The binder, a nanobody, covers a surface made of two helices and the strand between them, with their connecting loops, on a response regulator receiver domain-containing protein from Balneolaceae. The structures and binding effects described here all come from computation, not from measurement.

Target sequence: MERINKLKKAIHKTLLDKSSESMTVSEDNPIKVLVVDDDELTRKLIVRLLERNTKAQVTSLSNGIEGLEYIKSHYPDLVILDLMLPGMTGFEILQKMREEELLEKHTKVILVTAKSRPEDVERGFELSADEFISKPFQPQEFIVRIKKVLNKTD

Starting nanobody: EVQLVESGGGLVQAGGSLRLSCAASGRTESIVLTGWFRQAPGKERTFVARITWRSGKTYYADSVKGRFTISRDNAKNTVYLQMNSLKPEDTAIYYCAAMAETEGGFVTFYWGQGTQVTVSS

Co-folded model of the target and the binder:
């Protein structure tokens, strides 16, 4: 069902109003989450936390180029994106998403980084990231923040 | 929680001016950045301008430099966008936005509800 939208994405983005939809979902239409982080331990932790605390369908990748390709093909509802990635950095991926209008209105983006500088927060603002999370993070707080982001209305 | 409410939108002729206001409420002490985005029909929201809450440092998208000015009034927790020399391509819904520090050291993005600006040729 969602997979047939690939050919018509550009047309449908203008015609679909998905604003304000809850991202904590029924079992019939699970939220699709993409996690892109090259650190295996962090990636596995995030996936485990999402699977234990949500009914989301989680895909994880370790590479920015693969991340962007997945976004173009699958239109995830939430992207959790490390800033320091091999291939294409997290900011470069987010900028491509904005420039090419790859994100649907309801798609949320969370940036995760080992160290945030003021410039990184300023750049995340300009690219309208929904949450900026510093590593290391407490698992319980991470899940609270993810759920809050998924339930925000626009 | 931070709440943002925009006002000041309307219809204006090309070459005219408008001033948008964004009143912040709630946990305003946690705000780090505020600014404006706009969304033309059928397009994604795009960045317009930002101002650092405490220092007042500003930054503008190239398309509005020299025409738009962002400012703040800390006593009123309000951010302004002065829009001069308006063009039809400036027609959009204008959204106020903020990034605020929340518990645990996270930085969270908040949106206002938007105010329509229409520039007639």
């Amino acid at each position: 069902m969602e997979r047939i939208n690939k050919l018509k994405k550009a047309i449908h983005k203008t015609l679909l109003d998905k604003s304000s939809e809850s991202m904590t979902v029924s079992e019939d239409n699970p939220i699709k989450v993409l996690v892109v982080d090259d650190d295996e331990l962090t990636r596995k932790l995030i996936v485990r936390l999402l699977e234990r605390n949500t009914k989301a369908q989680v895909t994880s990748l370790s590479n920015g180029i693969e991340g962007l390709e997945y976004i173009k093909s699958h239109y995830p509802d939430l992207v959790i994106l490390d800033l320091m990635l091999p291939g294409m950095t997290g900011f470069e991926i987010l900028q491509k998403m904005r420039e090419e209008e790859l994100l649907e209105k309801h798609t949320k983006v969370i940036l995760v980084t080992a160290k945030s500088r003021p410039e990184d927060v300023e750049r995340g603002f300009e690219l309208s990231a929904d949450e900026f999370i510093s590593k290391p993070f407490q698992p319980q707080e991470f899940i609270v923040r993810i759920k809050k982001v998924l339930n925000k209305t626009d | 929680e931070v709440q943002l409410v925009e006002s000041g939108g309307g219809l204006v002729q090309a070459g005219g001016s408008l001033r948008l206001s964004c009143a912040a409420s709630g946990r305003t002490e946690s705000i780090v950045l505020t600014g404006w985005f706009r969304q033309a029909p059928g397009k994604e929201r795009t960045f317009v301008a930002r101002i650092t809450w405490r220092s007042g440092k500003t930054y503008y998208a190239d398309s509005v430099k020299g025409r738009f000015t962002i400012s703040r009034d800390n006593a009123k927790n309000t951010v302004y966008l002065q829009m001069n020399s308006l063009k039809p391509e400036d027609t959009a819904i204008y959204y106020c936005a903020a990034m605020a520090e929340t518990e645990g050291g996270f930085v969270t993005f908040y949106w206002g509800q938007g105010t329509q600006v229409t520039v007639s040729s």

Both chains are numbered sequentially, without an antibody numbering scheme. One target helix presents an aromatic ring, F125, between the acidic E122 and E126. The binder surrounds that ring with L33 of CDR1, R50 of CDR2, the framework's F37 and F47, and A97, M99 and F109 of CDR3. CDR3 also pairs its backbone with the target's D130 and F132 and reaches the other helix, which bears E141, R145 and K148. Each trial is built on and compared with the reference, the best design so far.

## Trial 1: Y59P, A97E and V107I

Modelling places Y59P, A97E and V107I together far below the reference, and they are dropped. In the starting binder, Y59 of CDR2 lies against the target's E126, A97 touches F125, and V107 of CDR3 makes a backbone hydrogen bond with F132. The variant has no reliable pose, so its contacts are unknown. A glutamate buried beside an aromatic ring and a proline disturbing the backbone are both plausible causes, but the mutations cannot be separated.

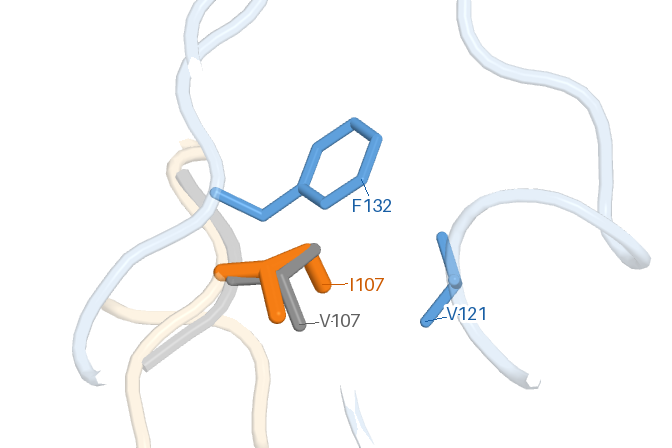
V107I near the target's V121 and F132, with the variant laid onto the reference pose, the old side chain gray, the new one orange and target residues blue. Each close-up shows one of several predicted models, with close polar atoms joined by dashes; the text goes by what most predictions agree on, which may be fewer bonds.

## Trial 2: Y110R

There is reason to expect that Y110R makes binding weaker, so the tyrosine stays. Y110, in CDR3, only grazes the target's K148. The arginine brings a positive charge close to R145, K148 and K152, and repulsion from this basic cluster is the likely cost. A position that makes little contact can still feel the charges around it.

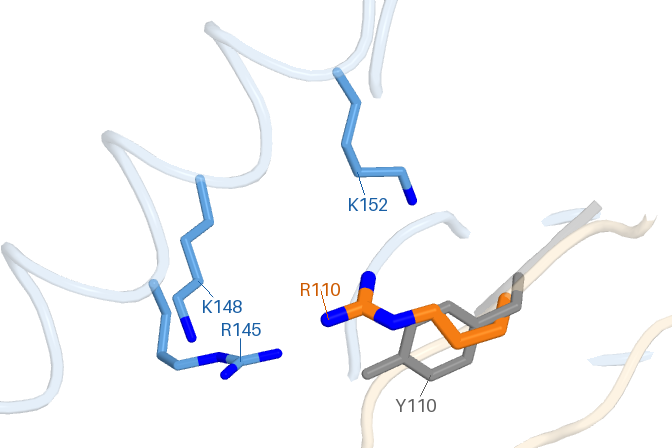
Y110R with the target's R145, K148 and K152.

## Trial 3: R50I, V107I and F109S

Carrying R50I, V107I and F109S, the binder is predicted to bind far worse, and the reference stands. The binder's R50 forms salt bridges with the target's E122 and E126, while F109 rests on F125 and the loop from S128 to D130. Isoleucine cannot pair with acids, and serine offers little nonpolar surface, so two sides of the enclosure around F125 may suffer at once. With no trustworthy pose, this remains an inference, and the part played by V107I is unknown.

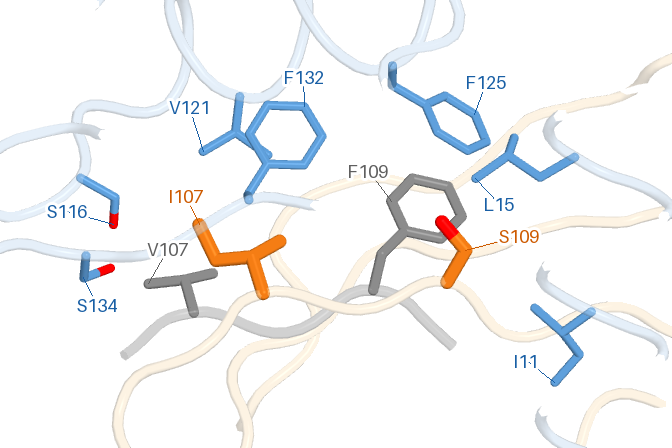
F109S and V107I with target residues including V121, F125, F132 and S134.

## Trial 4: T34M, K57S and F109E

T34M, K57S and F109E together are expected to weaken binding greatly, and the set is discarded. T34 of CDR1 just brushes the target's F125, and K57 of CDR2 has a salt bridge with E122 that serine cannot make. F109E would put a carboxylate between the F125 ring and the acidic D130, an unfriendly setting on both sides. That makes it a natural suspect, though the variant cannot be placed with confidence and no mutation is isolated.

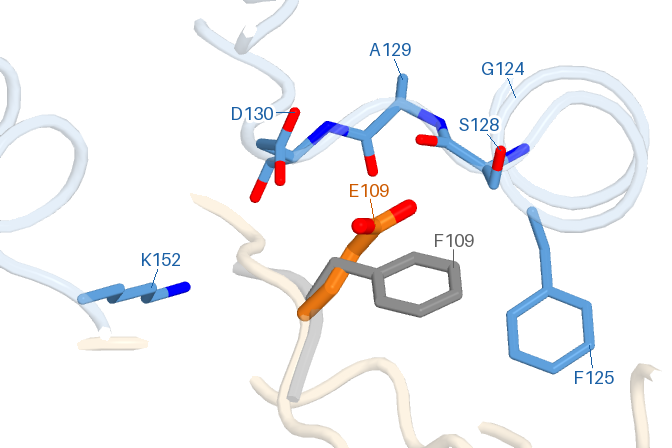
F109E, laid onto the reference pose, with target residues including F125, S128, A129, D130 and K152.

## Trial 5: T52N, T102V and V107Y

If the binder is given T52N, T102V and V107Y, it is predicted to bind better, and this variant becomes the reference. In CDR3, Y107 keeps the backbone hydrogen bond to the target's F132 and adds side-chain contact with it, as a larger aromatic residue well might. V102 still leans on R145 but lacks the threonine's hydrogen bond to it. N52, in CDR2, is as marginal to E122 as T52 was.

Elsewhere, the binder's E103 comes against the target's E141, and T108 loses its hydrogen bond to R145. The added packing on F132 is an attractive explanation for the gain, but the credit belongs to the three mutations jointly.

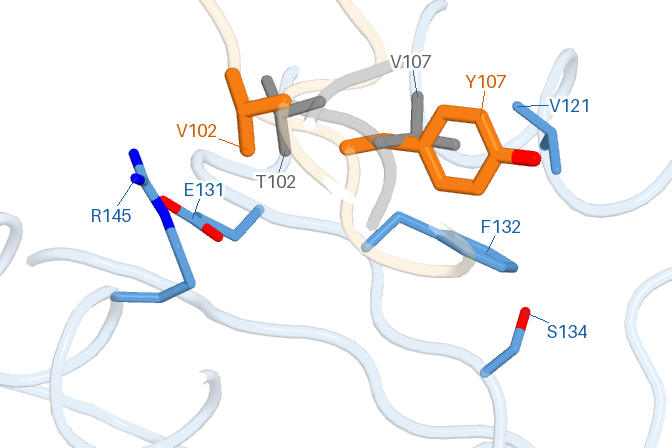
V107Y and T102V with the target's V121, E131, F132, S134 and R145.

## Trial 6: L33R, G35E and Y107F

With L33R, G35E and Y107F, the predicted grip on the target loosens sharply, and none is kept. The binder's L33 lies across the target's V121, E122 and F125, and G35, also in CDR1, sits at the edge of F125. Both mutations bring charge to a largely nonpolar contact, whereas Y107F only removes a hydroxyl from the ring that meets F132. The CDR1 pair therefore looks more disruptive, although there is no dependable pose to confirm it.

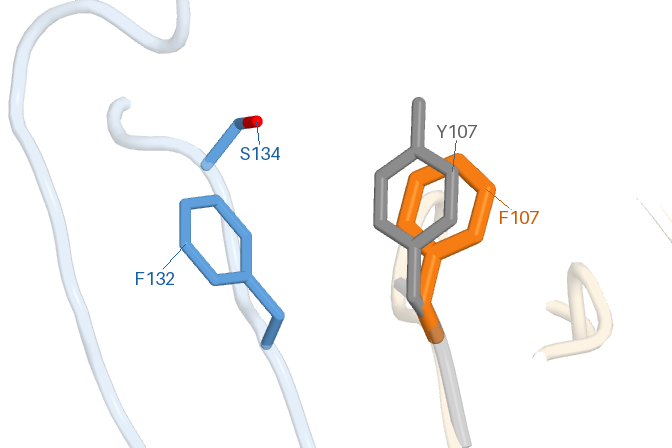
Y107F, laid onto the reference pose, with the target's F132 and S134.

## Trial 7: G35R, A97V and T108V

The calculations put G35R, A97V and T108V far below the reference, which is unchanged. The binder's G35 and A97 are small residues next to the target's F125, and enlarging both could crowd the ring out. T108, in CDR3, hydrogen-bonds to E131 through a hydroxyl that the similarly shaped valine lacks. No convincing complex emerges, so either effect, or both, could be responsible.

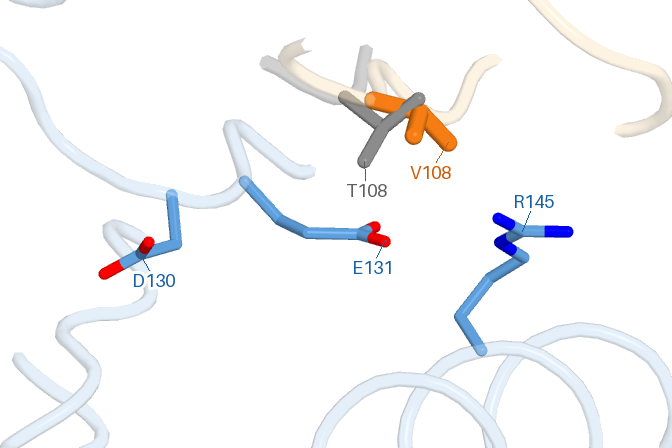
T108V, laid onto the reference pose, with the target's D130, E131 and R145.

## Trial 8: L33F

There is reason to expect that L33F makes binding much weaker, and the leucine is retained. Where L33 reaches the target's V121, E122 and F125, the phenylalanine keeps only E122. The binder's M99 picks up V121 and G105 gains a backbone hydrogen bond to S134, but F109 loses its backbone bond with D130. A rigid ring apparently cannot fit where leucine does, and the disturbance spreads to CDR3. Being hydrophobic is not enough here.

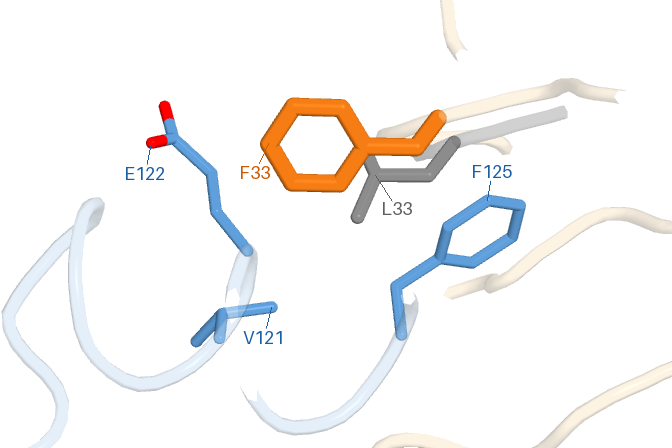
L33F with the target's V121, E122 and F125.

## Trial 9: M99D and G105R

Carrying M99D and G105R, the binder is predicted to bind far worse, so both are left behind. In the reference, CDR3 uses M99 to cover the target's F125 and G105 to make a backbone hydrogen bond with S134. Aspartate would replace a flexible, nonpolar contact with a short, charged one, and arginine may not suit the space or backbone shape that glycine allows. The pose is too uncertain to tell which matters more.

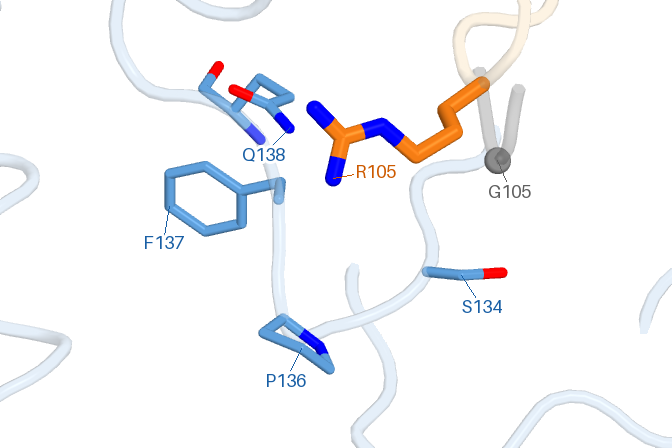
G105R, laid onto the reference pose, with the target's S134, P136, F137 and Q138.

## Trial 10: G35W

G35W is expected to weaken binding severely, and it is not taken forward. The binder's glycine hardly contacts the target's F125, yet tryptophan here is enough to leave the complex without a credible pose. Probably the missing side chain is what makes room for the target's ring. That would also fit the G35E and G35R variants, though both had other mutations.

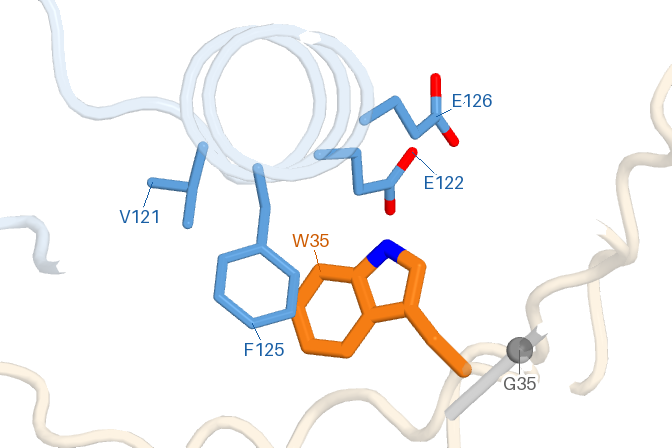
G35W with the target's V121, E122, F125 and E126.

## Trial 11: T34Y and G35V

If the binder is given T34Y and G35V, it is expected to bind far worse, and the reference again stands. Both CDR1 residues start at the fringe of the target's F125, and the variant cannot be positioned reliably. Even valine may be too large at position 35, but the bulky Y34 could also distort the loop.

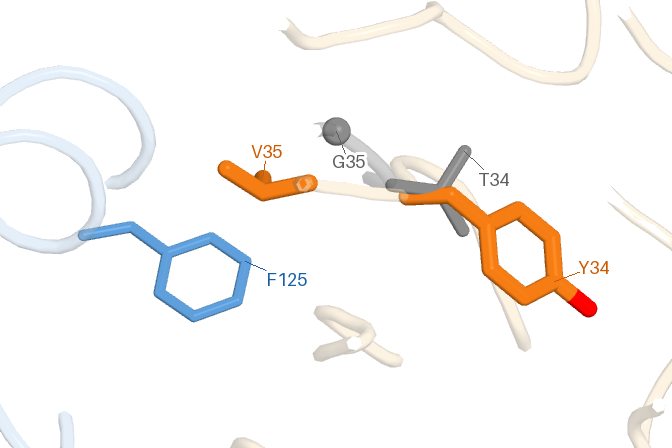
G35V and T34Y with the target's F125.

## Trial 12: E103Q

The predicted grip of the E103Q variant tightens markedly, making it the new reference. The binder's E103, in CDR3, lies against the target's E141, bringing negative charges together. Glutamine has nearly the same shape and keeps the contact without the charge, and T108 regains its hydrogen bond to R145. Since this is a single mutation, the gain is its own, most plausibly through relief of the repulsion.

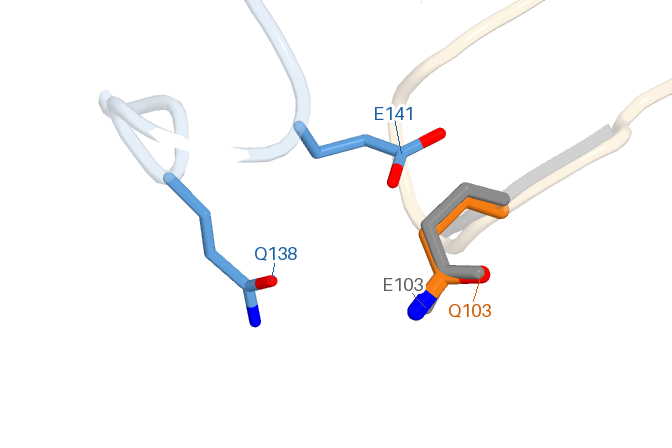
E103Q with the target's Q138 and E141.

## Trial 13: R50L

Modelling places R50L far below the reference, so the arginine stays. Leucine still touches the target's E122 and F125, but it loses contact with E126 and the salt bridges to both acids. Nearby packing also goes, between the binder's F37 and S128, F47 and F125, and Y59 and E126. New hydrogen bonds, from the binder's N52 and Y59 to E122 and from R45 to the target's R98, do not compensate. The position seems to need arginine's charge and reach, consistent with the earlier variant containing R50I.

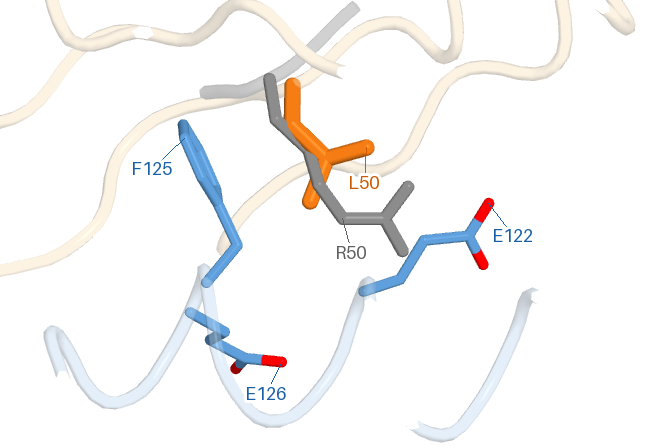
R50L with the target's E122, F125 and E126.

## Trial 14: T34M and F109L

There is reason to expect that T34M with F109L makes binding stronger, and both enter the reference. The binder's L109 keeps the contacts with the target's F125, S128 and D130, including the backbone bond to D130, and adds A129, which F109 no longer reaches in the reference. M34, like the threonine, only skims F125. N52 gains a hydrogen bond to E122, while the hydrogen bond from position 109 to K152 disappears and the framework's F37 and W111 leave S128.

These mixed changes do not clearly explain the gain or assign it to either mutation. They do suggest that position 109 needs nonpolar bulk but no ring, and that T34M is unlikely to be the main problem in trial 4.

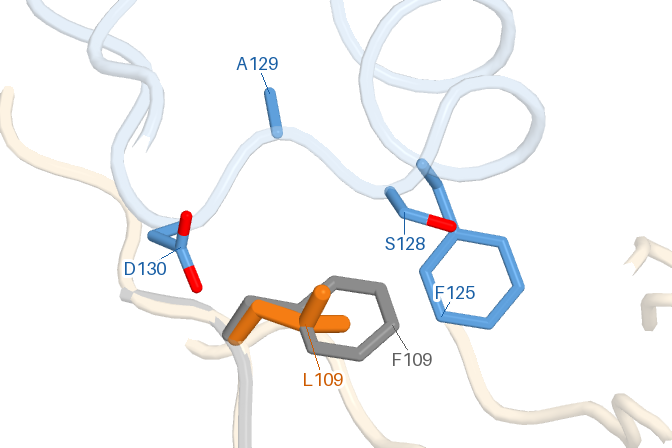
F109L with the target's F125, S128, A129 and D130.

## Trial 15: R50I, F106L and T108S

Carrying R50I, F106L and T108S, the binder is predicted to bind far worse, and they are rejected. In CDR3, F106 fills a patch formed by the target's I133, F137, E141, F142 and R145, which leucine would probably cover less fully. Serine could in principle keep the T108 hydrogen bond to E131. Given the R50L result, losing the arginine's salt bridges might be sufficient, so this variant, which lacks a reliable pose, says little about the other two mutations.

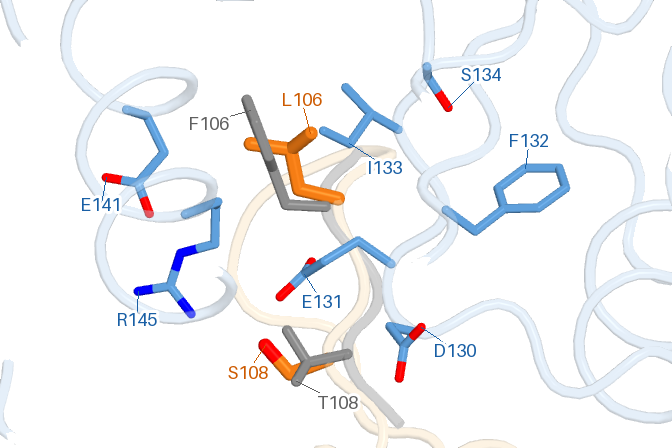
F106L and T108S, laid onto the reference pose, with target residues including E131, I133, E141 and R145.

## What the target asks of a binder

The best design is that of trial 14, carrying T34M, T52N, T102V, E103Q, V107Y and F109L. It has a confidently modelled interface and is predicted to bind far better than the starting nanobody.

Final nanobody: EVQLVESGGGLVQAGGSLRLSCAASGRTESIVLMGWFRQAPGKERTFVARINWRSGKTYYADSVKGRFTISRDNAKNTVYLQMNSLKPEDTAIYYCAAMAEVQGGFYTLYWGQGTQVTVSS

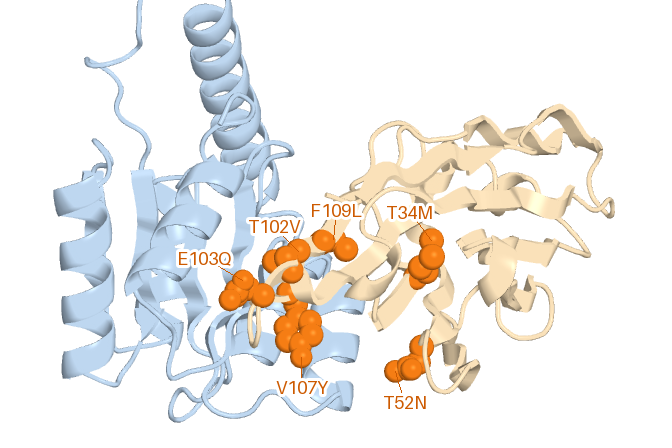
The final complex, with the target pale blue, the binder pale orange and the side chains that differ from the start as orange spheres.

The predictions favor a close-fitting, nonpolar enclosure for the target's F125, built from the binder's L33, F37, F47, A97, M99 and L109, with glycine at 35 to leave room. They favor arginine at 50 to pair with the flanking E122 and E126. Along the target's strand, the best design has backbone bonds from G105, Y107 and L109, an aromatic side chain at 107 against V121 and F132, a hydroxyl at 108 for E131, and F106 in the patch around I133 and F142, though none of these is tested alone.

Opposite the target's E141, the predictions prefer neutral glutamine to glutamate at binder position 103. They argue against positive charge at 110 near R145, K148 and K152, a ring at 33, bulk at 35 and a nonpolar replacement for R50. Less directly, they also discourage new charges in the enclosure around F125.